The target is a pyridoxamine 5'-phosphate oxidase N-terminal domain-containing protein from Nitrososphaerota. Its site combines a largely nonpolar stretch of strands, a hydrophobic helix and a patch rich in arginine and lysine.

Target sequence: MISLEKIKSEKYIVLETYRKNGEPVKTPVWFVINDDFVYVVTRSNTGKIKRLQNNPKVKFALCTIKGKVTGEWISGTVKILDGNQTKSTIEMRDKKYGFMAKIAKFLSKSKGELCAFSIKID

Starting minibinder, 84 residues: SGAIAAVIAIIIGLIAAIARHVKKNPVEDYGKYDEDEVEKMPEEDEKEVDRQVNESMTTYFTLLEKLGKAFKLLKKLIKEEANQ

Here is the predicted structure of the unmutated complex.
Amino acid sequence: MISLEKIKSEKYIVLETYRKNGEPVKTPVWFVINDDFVYVVTRSNTGKIKRLQNNPKVKFALCTIKGKVTGEWISGTVKILDGNQTKSTIEMRDKKYGFMAKIAKFLSKSKGELCAFSIKID
Amino acid sequence: SGAIAAVIAIIIGLIAAIARHVKKNPVEDYGKYDEDEVEKMPEEDEKEVDRQVNESMTTYFTLLEKLGKAFKLLKKLIKEEANQ
């Protein structure tokens, strides 16, 4: 069994989501671990949110800043979070990534509202 | 001091570079391609779009990490000057 506590301090995962035709799409993202869930903050007007609304099954793995996979792939199931849970998730991300998360939020504001999802390991 | 001014200039340059990068390139899967458009592409073109998004995200993260290091250095230099 893979322990999420061992990867908690790592900075990047590659998230694999799926198109309607089954084609996998790999996107490097920031993440936060809390209570055996993986949390991701993104913008509402993104392909990953559209894909997750259609198919909540995902895989993810640790990666380098360049997106190179460095760990084993883990399967999970996504739940898109409500407004209160999203606010809490943004606070956890800001704590983990510091001032850089605040700059990223400001610079990507044109891509829609912030939203978040959790990943439960299968 | 000159060192502090130089680091501030670097920070301003990095913020400008990040802003320019976000405007020109996909960030956090916010690409210039709508998802419905990508699904209609030939597989070869679809994979090229995915590669471009990945490269854009890794460049974005790299610039953000450089900016964070510059802020840490600025904080250190200000603290050292205050202790003199």

However plausible they look, all structures and binding effects here are computed, not measured. Each mutant is built from and compared with the incumbent, the best design so far.

## Y30V+E35S

The binder's loop residue Y30 rests against target R43, T46 and K111, while E35 in helix 2 forms salt bridges with target R19 and R51. Is it true or false that Y30V+E35S changes binding very little?

False; predicted binding deteriorates. The mutant cannot be placed reliably on the target. Losing the ring, the charge or both could be responsible.

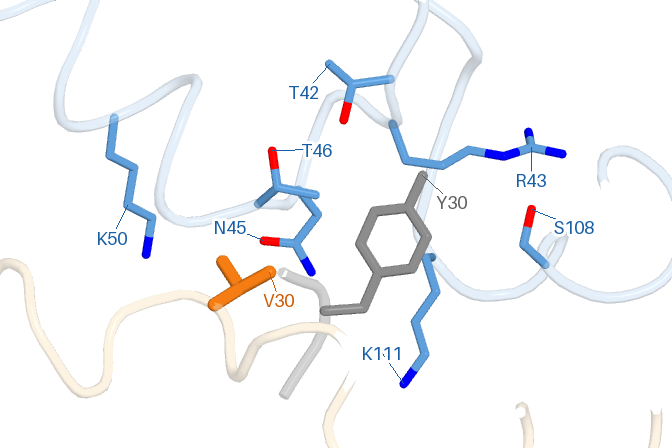
Y30V laid onto the earlier design's pose, with the old side chain gray, the new one orange and target residues, including R43, T46 and K111, blue. Throughout, dashed lines are the polar contacts of just the one model drawn; the text counts only contacts that most of the models share.

## F61Q

F61, in binder helix 3, nestles among target Y12, P28, V29, W30 and I65. What does F61Q do to binding, in brief?

Predicted binding is greatly reduced, and no dependable pose emerges. A polar amide is probably a poor replacement for a ring on this nonpolar surface.

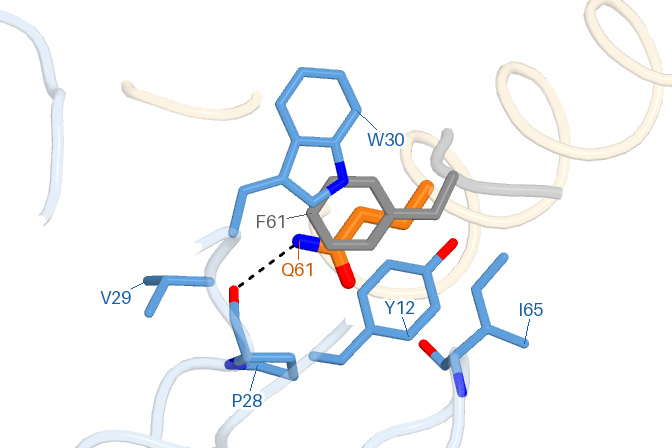
F61Q with target Y12, P28, V29, W30 and I65.

## N54F

N54, also in helix 3, touches only target P28. With N54F, is binding increased, decreased or unchanged?

Greatly increased, by prediction, and this mutant becomes the incumbent. The ring reaches target V14, K26, P28 and G67. Covering that surface apparently outweighs contacts lost by binder E28, D29 and V38.

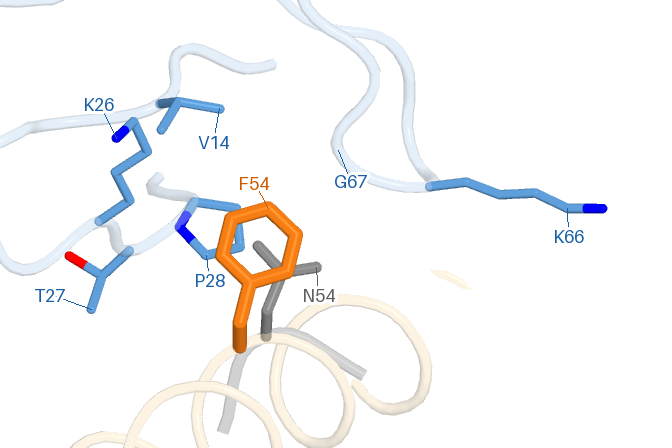
N54F with target V14, K26, P28 and G67.

## F71E

Farther along helix 3, F71 leans on target F99. How would you characterise the impact of F71E on the bound state?

The modelled bound state is stabilised, and E71 is carried forward. Glutamate still touches F99, while binder Y30, V38 and E65 gain contacts and Y60 loses one. This position may be exposed enough to prefer a charged group.

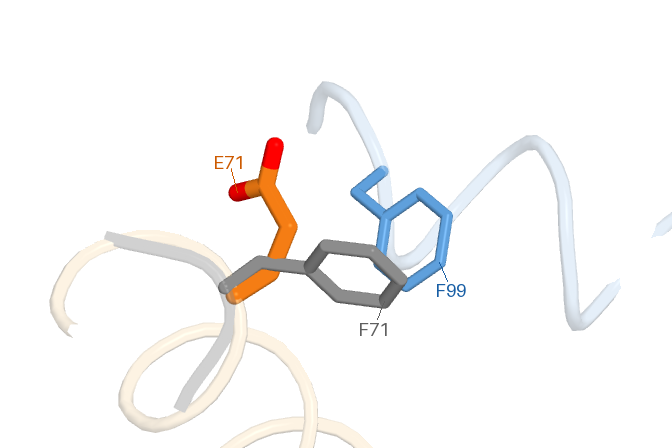
F71E with target F99.

## E46R+Y60I

In helix 3, E46 forms a salt bridge with target R19, and Y60 only grazes target A104. How does E46R+Y60I stack up against the incumbent?

Ahead on predicted binding, so both substitutions stay. R46 pairs with target E23, though it lies near the like-charged R19, and I60 makes no lasting contact. Binder E28 takes over from D29 in contacts with target G47 and the K48 backbone. The new pairing may help, but neither substitution can be credited alone.

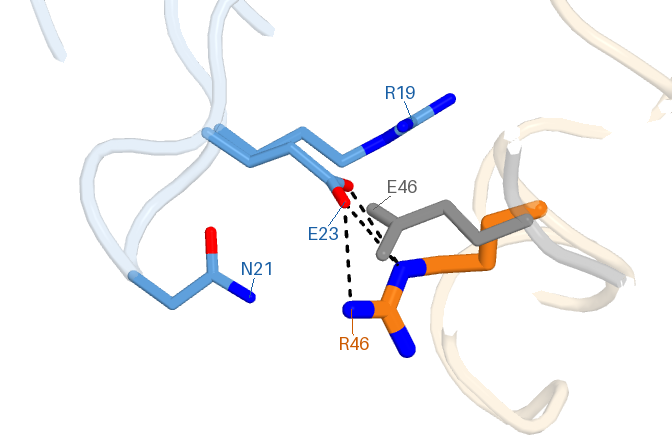
E46R with target R19, N21 and E23.

## F54I

Binder F54 now covers target V14, K26, T27, P28 and G67. True or false: F54I makes little difference?

False; binding is predicted to weaken. Isoleucine keeps only K26 and P28, suggesting that hydrophobicity without the ring's reach is insufficient.

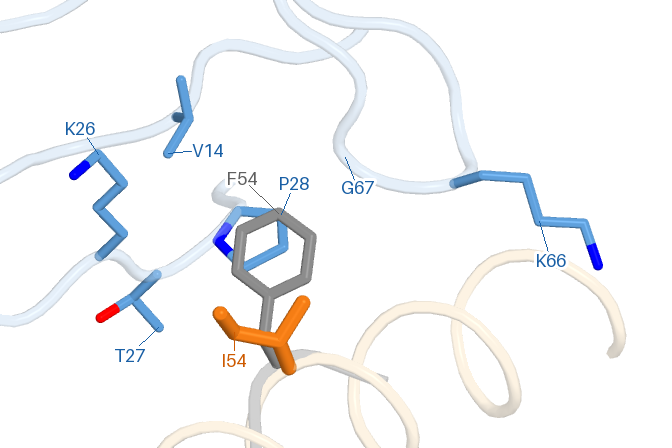
F54I with target V14, K26, T27, P28 and G67.

## E65I

E65 in helix 3 forms a salt bridge with target K11, hydrogen-bonds to Y12 and touches the target's I65 and M100. How would you summarise the consequence of E65I?

Reduced predicted binding. The isoleucine rests against target K11 and I65 but can make neither polar interaction, which likely explains the decline.

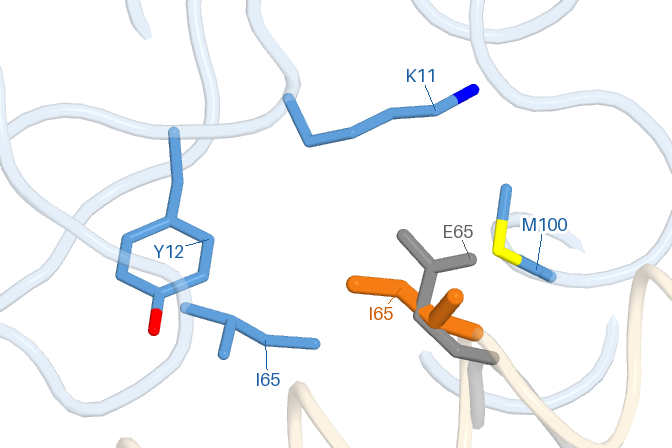
Binder E65I with target K11, Y12, I65 and M100.

## D29Y

D29, in the binder's loop, pairs with target K48. Does D29Y increase binding, decrease it or leave it unchanged?

Computed binding decreases. Tyrosine meets target S108 instead, and binder Y33 loses its hydrogen bonds to target R19 and K111. New contacts from binder Y30 and D34 seem not to compensate.

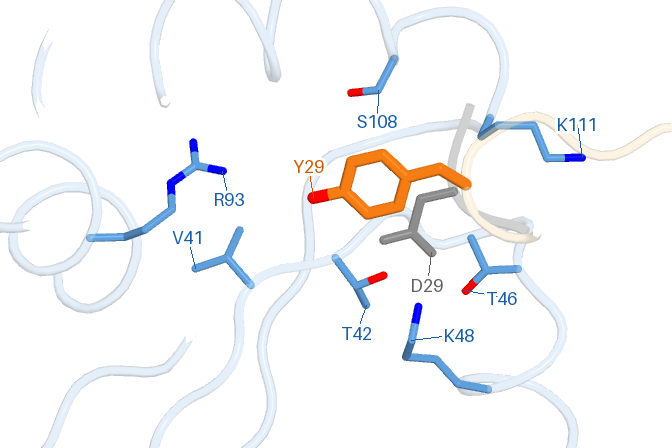
D29Y with target residues including K48, S108 and K111.

## F54S

The binder's F54 ring spans the target from V14 across P28 to G67. What happens to the bound state with F54S?

It is predicted to be destabilised. Serine merely brushes target K26 and P28, presumably being too small to cover the patch.

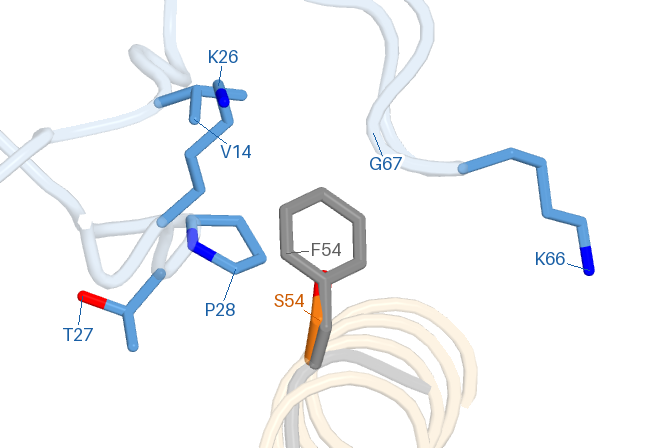
F54S with target V14, K26, P28 and G67.

## E71F

Binder E71 lies against target F99. Where does E71F, which restores the original ring, stand against the incumbent?

Behind it on predicted binding. The F99 contact persists, and binder D29 and K47 even gain polar interactions. The contacts do not explain this result, though it agrees with the earlier preference for glutamate.

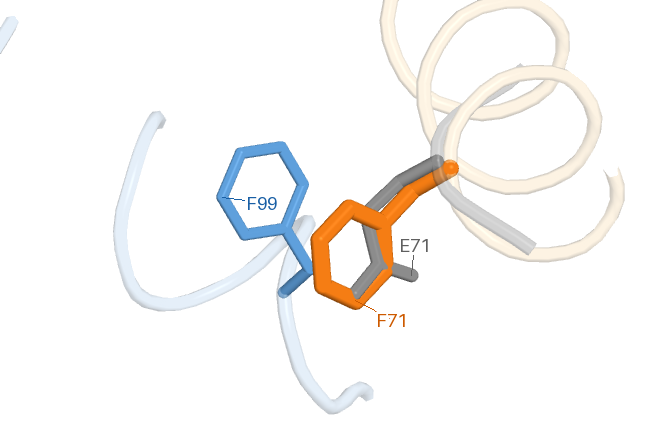
E71F with target F99.

## L67Y

L67 in helix 3 meets F99 and I103 on the target's hydrophobic helix. Is it true that L67Y hardly alters binding?

No; modelled binding deteriorates. Tyrosine keeps both partners and adds target M100, which binder E65 stops touching. The larger side chain may fit less comfortably despite its extra contact.

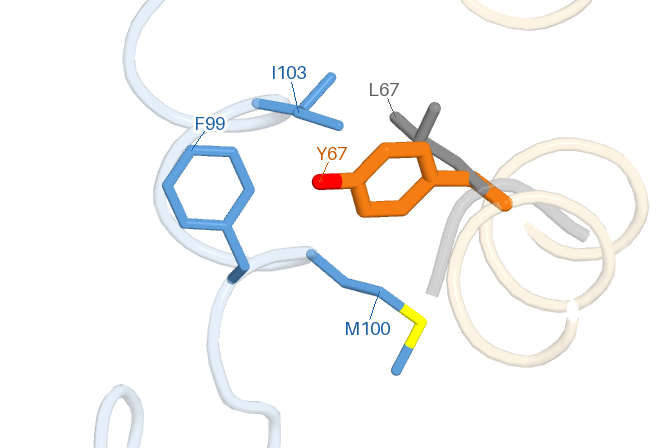
L67Y with target F99, M100 and I103.

## L67F

L67F gives the same binder leucine, beside target F99 and I103, a ring with no hydroxyl. What is the consequence?

Reduced binding is predicted, although both contacts remain. Tyrosine's hydroxyl is therefore unlikely to be the whole problem, and leucine's shape may simply suit this spot.

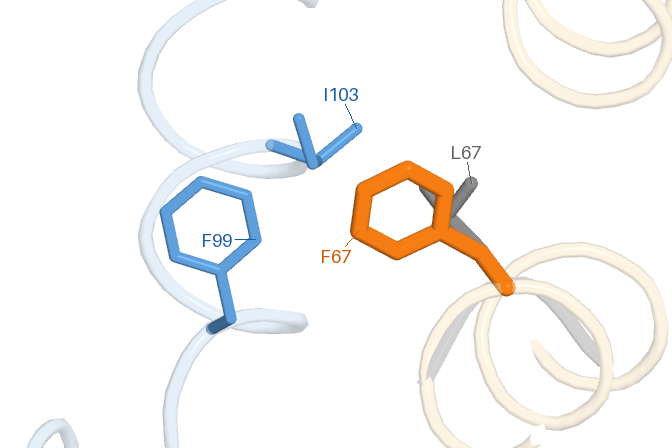
L67F with target F99 and I103.

## I15V

I15 in binder helix 1 touches target I103. Would you class binding after I15V as increased, decreased or unchanged?

Essentially unchanged in the prediction, and the incumbent stays. The shorter valine has no persistent target contact, so this interaction probably contributes little.

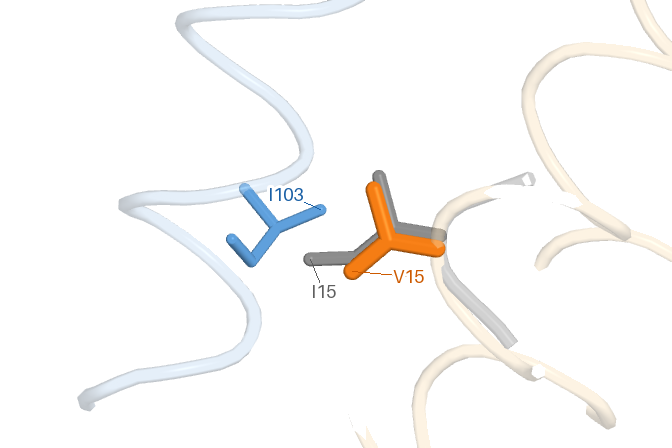
I15V with target I103.

## F54D+F61M

Binder F54 and F61 flank target P28, the first extending to V14 and G67, the second to Y12 and W30. How does F54D+F61M affect the bound state?

The modelled complex is strongly destabilised. Aspartate scarcely reaches target K26 and P28, while methionine keeps Y12, P28 and V29 but loses W30. Both losses of packing plausibly matter, but their shares cannot be separated.

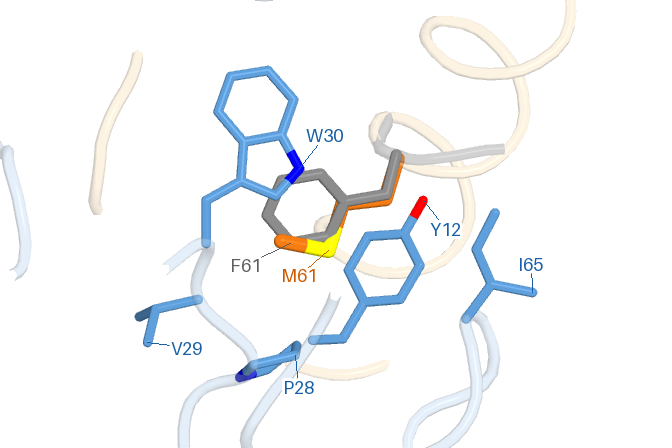
F61M with target Y12, P28, V29, W30 and I65.

## F61V

Binder F61 sits against target Y12, P28, V29 and W30. How does F61V compare with the incumbent?

It trails in predicted binding. Valine touches target Y12 and I65 but appears too short to reach the rest of the ring's partners.

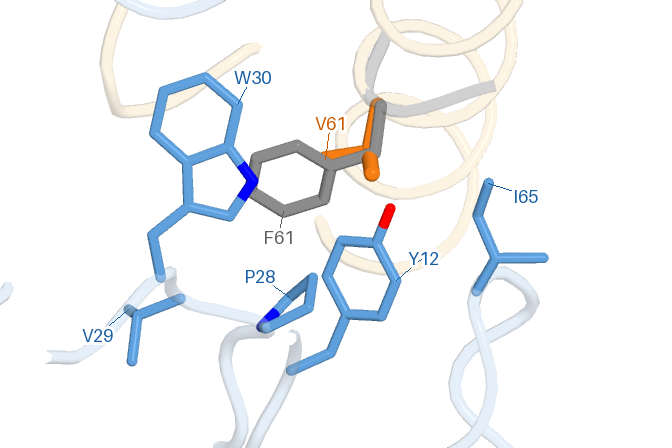
F61V with target Y12, P28, V29, W30 and I65.

## G31K+R46H

The binder's loop residue G31 makes a backbone hydrogen bond to target K111, and R46 pairs with target E23. True or false: G31K+R46H leaves binding much the same?

False; expected binding deteriorates. K31 finds no steady partner, and H46 replaces the salt bridge to E23 with a hydrogen bond and packing. Lost glycine flexibility or weaker charge pairing could each contribute.

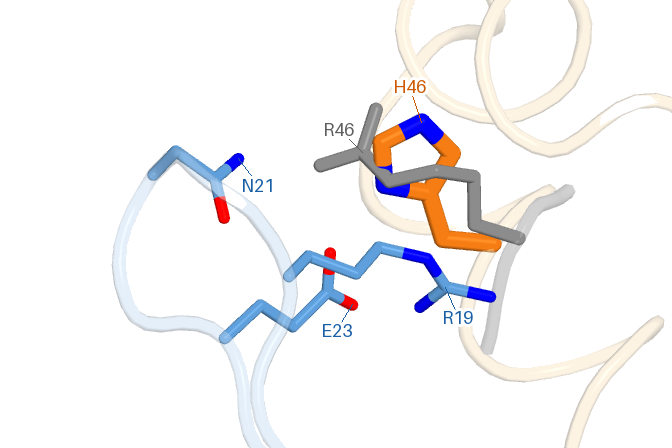
R46H with target R19, N21 and E23.

## E71I

Binder E71 has target F99 as its only partner. How would you sum up the effect of E71I?

Predicted binding is reduced. Isoleucine still touches F99, but binder L67 no longer does. As with phenylalanine, a nonpolar group seems less suitable here than glutamate.

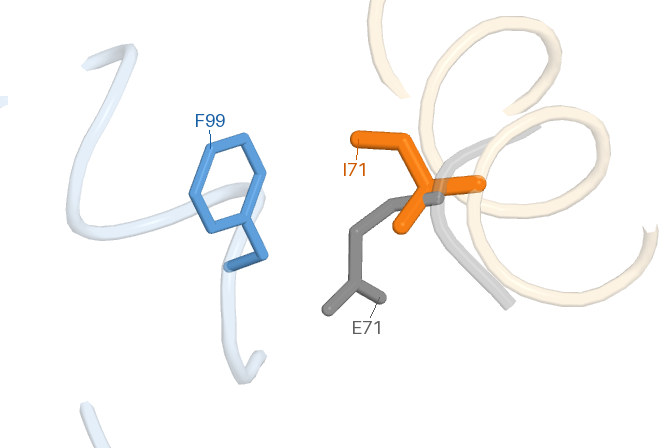
E71I with target F99.

## E35W+T58G

Binder E35 bridges target R19 and R51 and lies against G47 and K50, while T58 in helix 3 touches target K66. Does binding rise, fall or hold with E35W+T58G?

It is predicted to fall. Tryptophan keeps G47 and K50 but forfeits both salt bridges, and glycine only skims target I65 and K66. The missing charge may be responsible, as may a helix loosened by glycine.

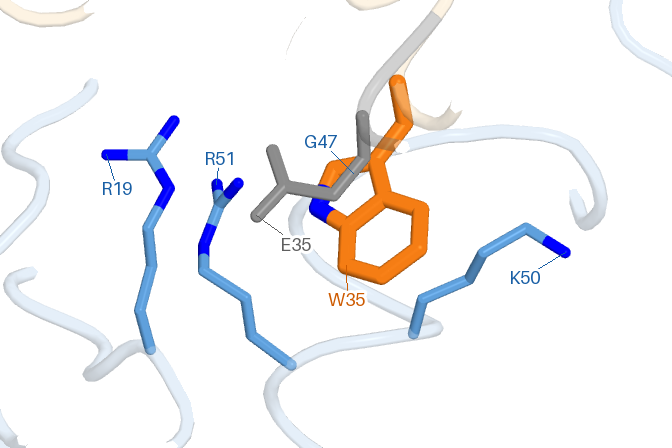
E35W with target R19, G47, K50 and R51.

## The resulting design

The best design overall carries E46R+N54F+Y60I+F71E. It has a confidently modelled interface and far better predicted binding than the start.

Final sequence: SGAIAAVIAIIIGLIAAIARHVKKNPVEDYGKYDEDEVEKMPEEDRKEVDRQVFESMTTIFTLLEKLGKAEKLLKKLIKEEANQ

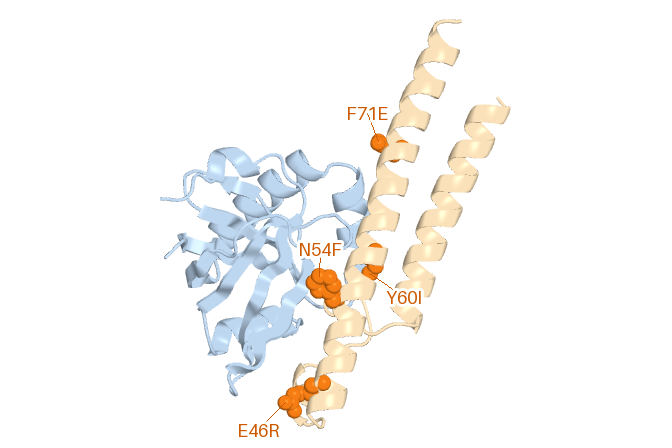
The final complex, with the target pale blue, the binder pale orange and side chains that differ from the start as orange spheres.

What does this target want from a binder? The predictions favour phenylalanines at binder positions 54 and 61, covering the strands around target P28. Along the same helix they favour glutamate at 65 for target K11 and Y12, leucine at 67, and glutamate at 71.

At the target's basic patch, they favour keeping binder D29. The best design also holds Y30, G31, E35, R46, T58 and I60, but the evidence for these comes only from paired substitutions. Binder position 15 tolerates valine.

The predictions argue against smaller or polar side chains at 54 and 61, rings at 67, hydrophobic residues at 71, and giving up the acidic groups that pair with the target's lysines and arginines.